# Fitting a minibinder to a nuclear transport factor 2 family protein

How do you cover a patch of tryptophan, leucine and phenylalanine side chains that has lysines and an arginine alongside? Nonpolar surface has to be matched in shape, while any polar group that gets buried needs a partner to replace the water it loses. That was the problem posed by this target, a nuclear transport factor 2 family protein from Flavobacterium sp.

Target sequence: MTPSAIEIVKQFYTAFQNGNSQAMKACYNEQALFSDPVFGLLNYTEVSAMWEMLLKRSKGNLSITFDDIIQNNDIVCVTWIAEYSFGKENRRVKNIIRAKIKCKDGKIIEHHDSFDLWKWNRMALGWKGVLLGWTPFMKRKIKAQALQSLNTYLNRT

Starting binder, 65 residues with three helices: DEELSEKAIDLFMEVFKVMLKQDGSENFDYEYNRVKSMARGYLSSGRMTLEQIEDILEDMLEWVQ

Modelled complex:
């Protein structure tokens, strides 16, 4: 029996809450595409590694909550909140993310996260985020840094 | 002191200008002028201190190293 799109999305965020990156990975179709404001566009291998990397680096200092799972046609919308400490200065971040997820054959095939990147920068980077976080310059730097971290993680042995 | 604040802004903006040129920004004037205007506004209102903008400058210098 193929689970519904809502059931798969609930399984994904429940796995996220439990820090279970393998269960999160199991929710994706191998052809899945993911996007968010920081990493940009990621394929199945990349997004699976991204969640694993984030969970490992959080060392239990990541709180996930989610609500408002609503399906409209073939798109499931959910609002989720990530709370954590960021960077060497341990700045507290509370990021509110809206996810739009499309499923195929009981698996996630499209996953688009959106959130206010400048607000994230202000929380994560302080005054540097306030002054520079809106600029296309800073967006490119943050994305390059995030992708470099992910590529390093992918090449570990 | 308003003159001291303008000197701090000028120093900060000289470093940011270098970084924008190295990045090859397509809209240099927009990013440069808006950041300058924001820094001036926050310093003049007292919301940001001279120490805070100096700290950002030091971080930017270490960032490129």
């Amino acid at each position: 029996m193929t689970p519904s799109a809502i059931e798969i999305v609930k399984q994904f965020y429940t796995a996220f809450q439990n820090g279970n990156s393998q269960a999160m990975k199991a929710c994706y179709n191998e052809q899945a595409l993911f996007s968010d404001p920081v990493f940009g566009l990621l394929n199945y291998t990349e997004v699976s590694a991204m969640w694993e990397m984030l969970l490992k680096r959080s060392k239990g200092n990541l709180s996930i909550t989610f609500d408002d799972i609503i399906q409209n046609n073939d798109i499931v919308c959910v609002t989720w909140i990530a709370e954590y400490s960021f960077g060497k200065e341990n700045r507290r971040v509370k990021n509110i993310i809206r996810a739009k997820i499309k499923c195929k054959d009981g698996k996630i095939i499209e996953h688009h996260d959106s959130f206010d990147l400048w607000k994230w920068n202000r929380m994560a980077l302080g005054w540097k985020g306030v002054l520079l976080g809106w600029t296309p310059f800073m967006k490119r730097k943050i994305k390059a840094q995030a992708l470099q971290s992910l590529n390093t993680y992918l090449n570990r042995t | 002191d308003e003159e001291l604040s303008e000197k701090a802004i000028d120093l900060f903006m000289e470093v940011f200008k270098v970084m924008l040129k190295q990045d090859g920004s397509e809209n240099f004037d927009y990013e440069y002028n808006r950041v300058k205007s924001m820094a001036r506004g926050y310093l003049s209102s007292g919301r940001m201190t001279l120490e805070q903008i100096e700290d950002i400058l030091e971080d930017m210098l270490e960032w490129v190293q």

All structures and outcomes here were computed, with binding changes reflecting how a structure prediction model rated each variant's interface. Each step was made on the parent, meaning the best design up to that point.

## Step 1: F12Y

The binder's Phe12, in helix 1, rested against the target's Leu131. Against the target, the F12Y form was predicted to perform far worse than the parent. The model could not place it reliably, and it was dropped. Tyrosine adds only a hydroxyl, so a plausible cause was a polar group forced into a snug, nonpolar spot.

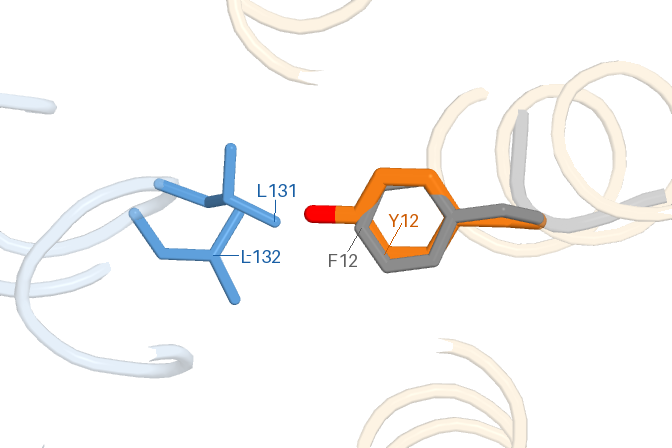
F12Y near the target's Leu131 and Leu132, with the old side chain gray, the new one orange and target residues blue. Throughout, dashed lines are the polar contacts of just the one model drawn; the text counts only contacts that most of the models share.

## Step 2: R34N

Arg34, in the binder's helix 2, lay against Trp134 in a target loop. With R34N, predicted binding improved, and this variant became the parent. Asn34 touched the same tryptophan, so the contacts did not explain the gain. Perhaps a short, neutral side chain was easier to fit there than a long, charged one.

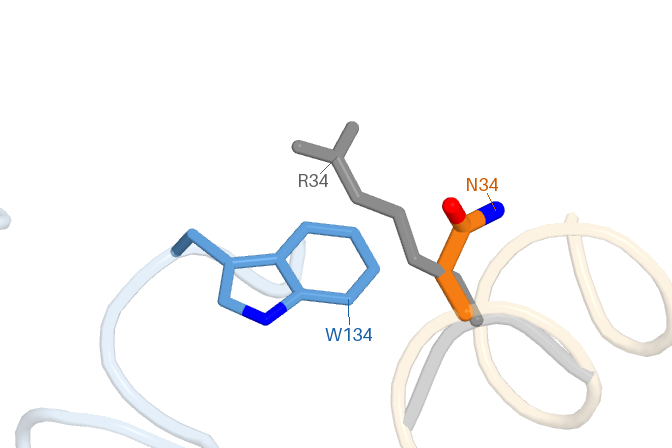
R34N beside the target's Trp134.

## Step 3: F16W and E31I

In binder helix 1, Phe16 touched the target's Leu132. In helix 2, Glu31 met the target's Thr135 and Pro136 and hydrogen-bonded to the backbone of Phe137. When F16W and E31I were applied, contact with the target was expected to weaken sharply. No trustworthy complex emerged, and the pair was discarded. The larger ring may have crowded the interface, and isoleucine cannot make that side-chain hydrogen bond, but the two effects could not be separated.

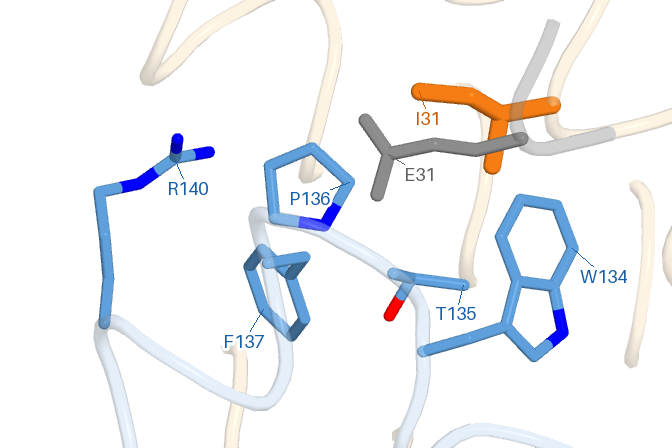
E31I with the target's Trp134, Thr135, Pro136, Phe137 and Arg140.

## Step 4: Q52E

Gln52, in binder helix 3, leaned on the target's Trp127 and hydrogen-bonded to it. The Q52E form was modelled as on a par with the parent, which was retained. Glu52 kept both interactions, probably because the two side chains are similar in shape and either can accept a hydrogen bond.

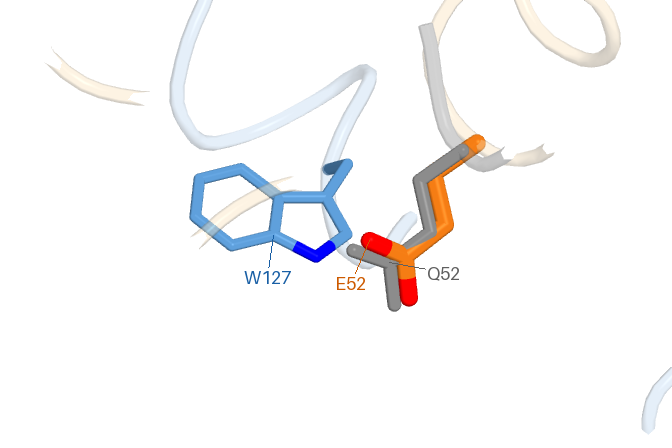
Q52E beside the target's Trp127.

## Step 5: N27L

Asn27, in a binder loop, only grazed the target's Pro136. With N27L, computed binding suffered badly. The binding mode became uncertain, and the substitution was left behind. So faint a contact could not explain this. Asparagine can adopt backbone angles that leucine disfavors, so it may have been shaping the loop.

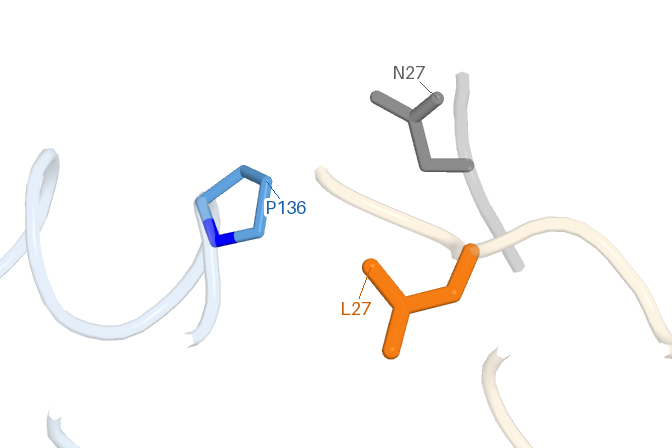
N27L, overlaid on the earlier design's pose, near the target's Pro136.

## Step 6: M19R and N27Y

Met19, in binder helix 1, sat against the target's Phe137, while Asn27 still just brushed Pro136. When M19R and N27Y were applied, the interface was predicted to weaken greatly. The model found no convincing arrangement, so the parent stayed. Arginine brought a charge to a hydrophobic contact, but losing Asn27 had been costly in step 5, so either change could have been responsible.

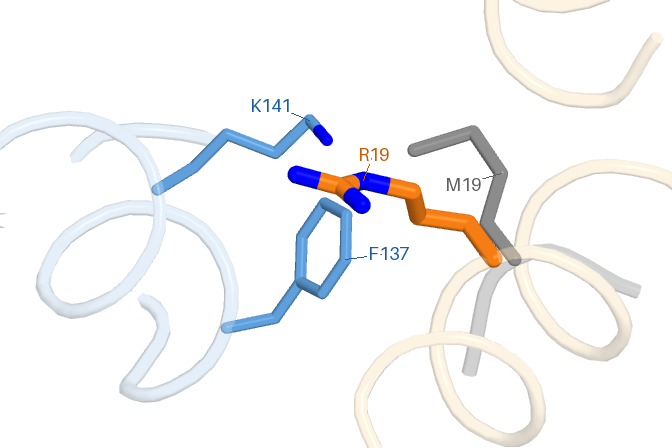
M19R, overlaid on the earlier design's pose, with the target's Phe137 and Lys141.

## Step 7: R47K and I56V

The binder's loop residue Arg47 made only glancing contact with the target's Trp127, and Ile56 in helix 3 pressed against Trp127 and Lys128. The form carrying R47K and I56V was predicted to outperform the parent, and both substitutions were carried forward. Lys47 remained marginal, and Val56 kept the same partners. Slightly smaller side chains may have let the binder settle more comfortably around Trp127, though neither could be credited individually.

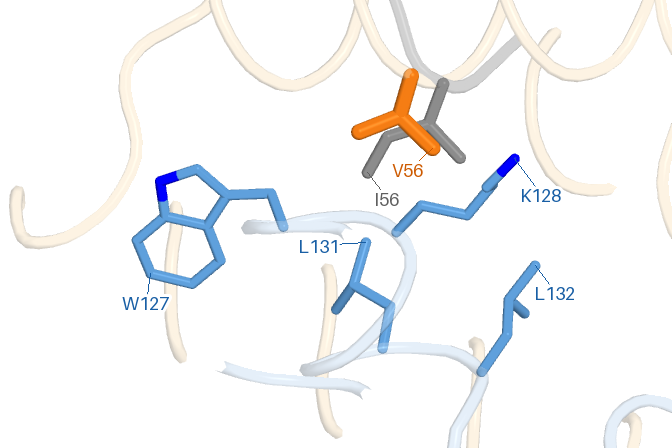
I56V among the target's Trp127, Lys128, Leu131 and Leu132.

## Step 8: M19R and E31S

The binder's Met19 still contacted the target's Phe137, and Glu31 reached Thr135, Pro136 and the Phe137 backbone. With M19R and E31S, modelled binding suffered severely. This variant also lacked a dependable pose and was set aside. Serine may have been too short to reach the backbone, or arginine unwelcome beside the ring. Both arginine variants fared poorly, but each carried a second change.

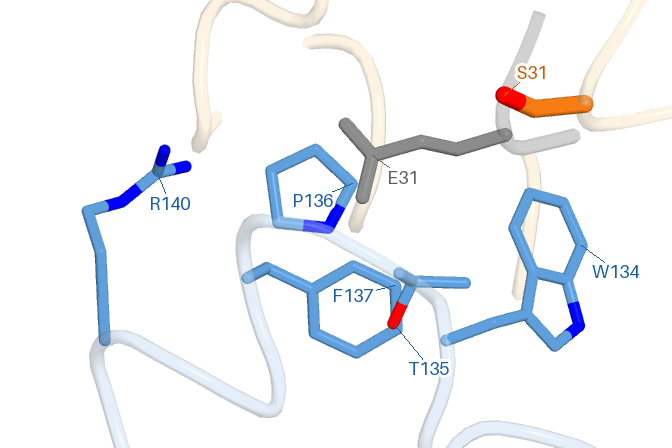
E31S with the target's Trp134, Thr135, Pro136, Phe137 and Arg140.

## Step 9: N34Y

The binder's Asn34, introduced in step 2, touched the target's Trp134. When N34Y was applied, contact with the target was expected to weaken drastically, so asparagine stayed. Tyr34 still met Trp134, but the binder's Met38, one helical turn away, lost the target's Trp118. The rigid ring may have nudged helix 2 out of place. Of the residues tried here, the most compact did best.

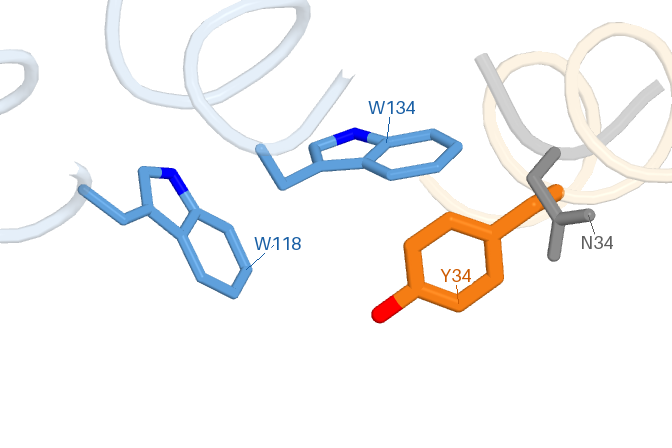
N34Y with the target's Trp118 and Trp134.

## Step 10: E31M

This time the binder's Glu31, with its contacts to the target's Thr135, Pro136 and Phe137 backbone, was changed alone. The E31M form was predicted to perform worse than the parent and was not kept. Met31 lay against Trp134 and Thr135, without the Pro136 contact or the hydrogen bond. Extra nonpolar packing apparently could not replace a carboxylate accepting a bond from the backbone, a reading consistent with the isoleucine and serine variants.

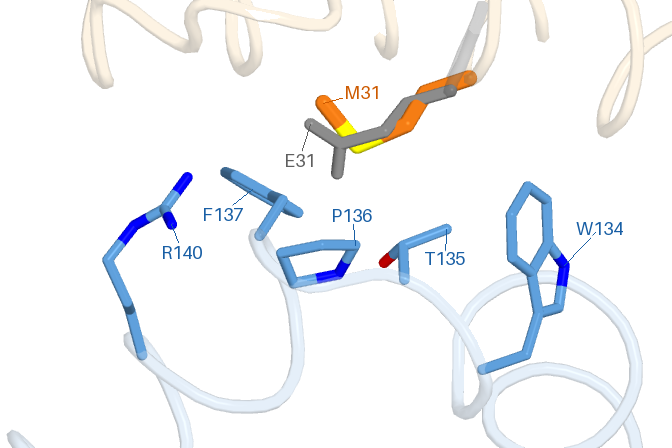
E31M with the target's Trp134, Thr135, Pro136, Phe137 and Arg140.

## Step 11: F16T

In this parent, the binder's Phe16 bridged the target's Leu132 and Phe137. With F16T, computed binding suffered heavily, and phenylalanine was retained. Thr16 made no consistent contact with the target. The binder's Met38 picked up Val130, but Glu31 lost Thr135 and its backbone hydrogen bond. The small, polar threonine probably left a gap that let the interface shift.

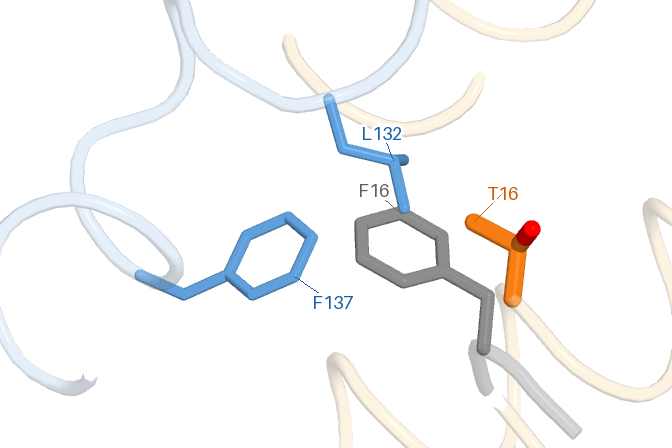
F16T with the target's Leu132 and Phe137.

## Step 12: M38F

Met38, in binder helix 2, nestled among the target's Trp118, Leu131 and Trp134. When M38F was applied, the interface was expected to weaken, so the parent stood.

Phe38 kept those partners, but the surroundings rearranged. The binder's Phe12 gained Leu132, Val56 gained Leu131, and Glu31 formed a salt bridge with Arg140. Meanwhile Tyr30 lost Trp134, Glu31 lost Thr135, and Gln52 lost its hydrogen bond to Trp127. Flexible methionine likely conformed to this space better than a flat ring could.

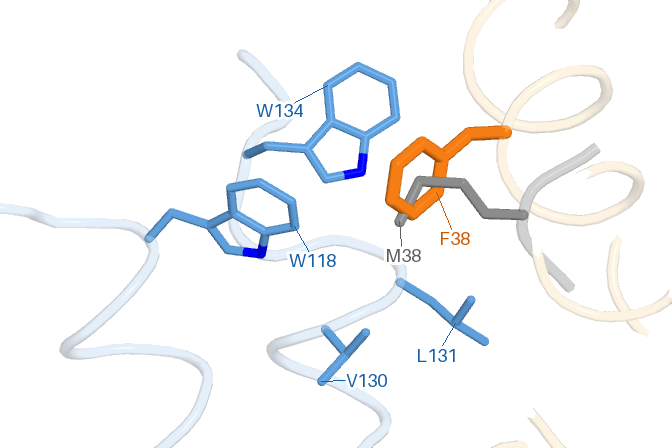
M38F among the target's Trp118, Val130, Leu131 and Trp134.

## Step 13: M19L

The binder's Met19, still against the target's Phe137, was now changed on its own. The M19L form was predicted to bind better than the parent and replaced it. Leu19 touched the same ring. Leucine is also nonpolar, but it favors helices and has fewer rotatable bonds, so it may have made that contact at a lower entropic cost.

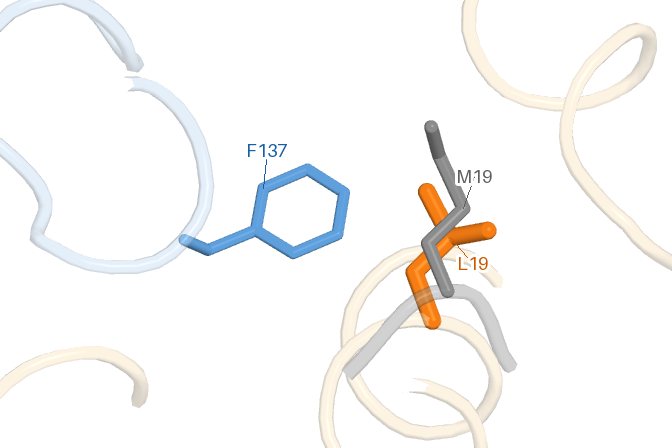
M19L beside the target's Phe137.

## Step 14: V35A

Val35, in binder helix 2, contacted the target's Leu132 and Trp134. With V35A, modelled binding suffered, and valine stayed.

Ala35 reached only Trp134. The binder's Phe12, Phe16 and Val56 gained Leu132, Thr135 and Leu131 respectively, but Tyr30 lost Trp134, and Glu31 lost Thr135 and its backbone hydrogen bond. The interface seemed to repack around the missing methyl groups at the expense of its hold on the target loop.

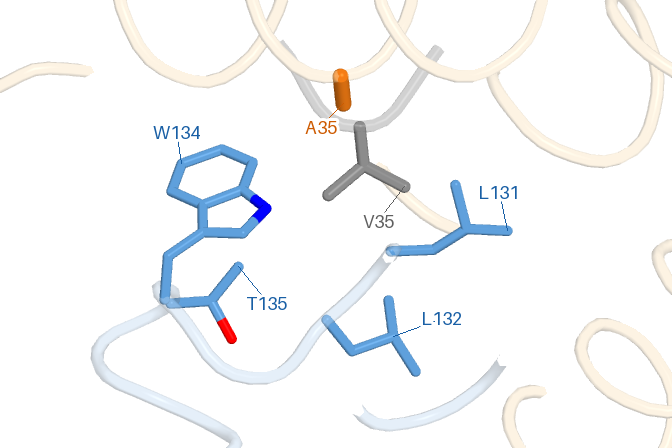
V35A among the target's Leu131, Leu132, Trp134 and Thr135.

## Step 15: Q52E

In the updated parent, the binder's Gln52 still touched and hydrogen-bonded to the target's Trp127. When Q52E was applied again, binding was expected to persist about unchanged, and it was not adopted. Glu52 once more preserved both interactions, suggesting that charge mattered little here.

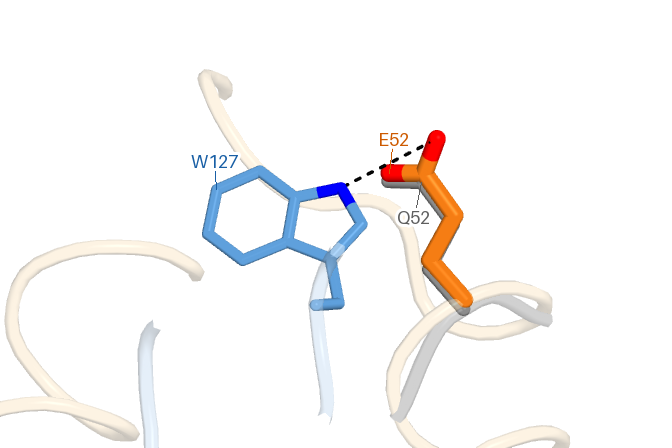
Q52E with the target's Trp127.

## Step 16: M60L

Met60, in binder helix 3, rested on the target's Leu132. The M60L form was predicted to perform about as well as the parent, so methionine remained. Leu60 made the same contact, and either nonpolar side chain seemed adequate. The swap that helped at position 19 was evidently no general rule.

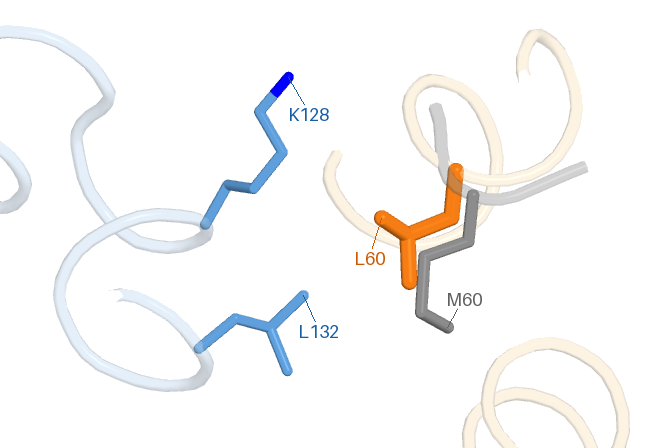
M60L with the target's Lys128 and Leu132.

## The resulting design

The best design came from step 13 and carried M19L, R34N, R47K and I56V. It had a confidently modelled interface and was predicted to bind far better than the starting binder.

Final sequence: DEELSEKAIDLFMEVFKVLLKQDGSENFDYEYNNVKSMARGYLSSGKMTLEQIEDVLEDMLEWVQ

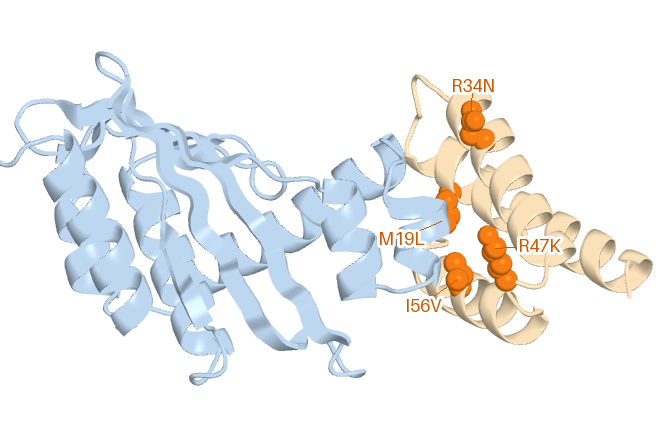
The final complex, with the target pale blue, the binder pale orange and side chains that differ from the start as orange spheres.

## What this target wants from a binder

The predictions favored closely fitted nonpolar side chains over the target's Leu131, Leu132, Trp134 and Phe137. On the binder, that meant phenylalanine at 12 and 16, leucine at 19, valine at 35, methionine at 38, and methionine or leucine at 60. Leu20, Tyr30, Tyr42, Met48 and Trp63 added packing but were never varied.

Among polar positions, the model preferred glutamate at 31 for the target's Phe137 backbone, a compact asparagine at 34, and asparagine in the loop at 27. Either glutamine or glutamate at 52 suited the target's Trp127, and Lys47 and Val56 were favored as a pair. The binder's Asp23 and Asp59 formed modelled salt bridges with Arg140 and Lys128, though their value went untested.

The predictions argued against a hydroxyl on the ring at 12, aromatic bulk at 34 or 38, smaller side chains at 16 or 35, and replacing Asn27 or Glu31. Arginine at 19 and tryptophan at 16 were suspect but never isolated. Overall, the model favored modest trims that kept existing partners, and new contacts did not pay when they came with the loss of established ones.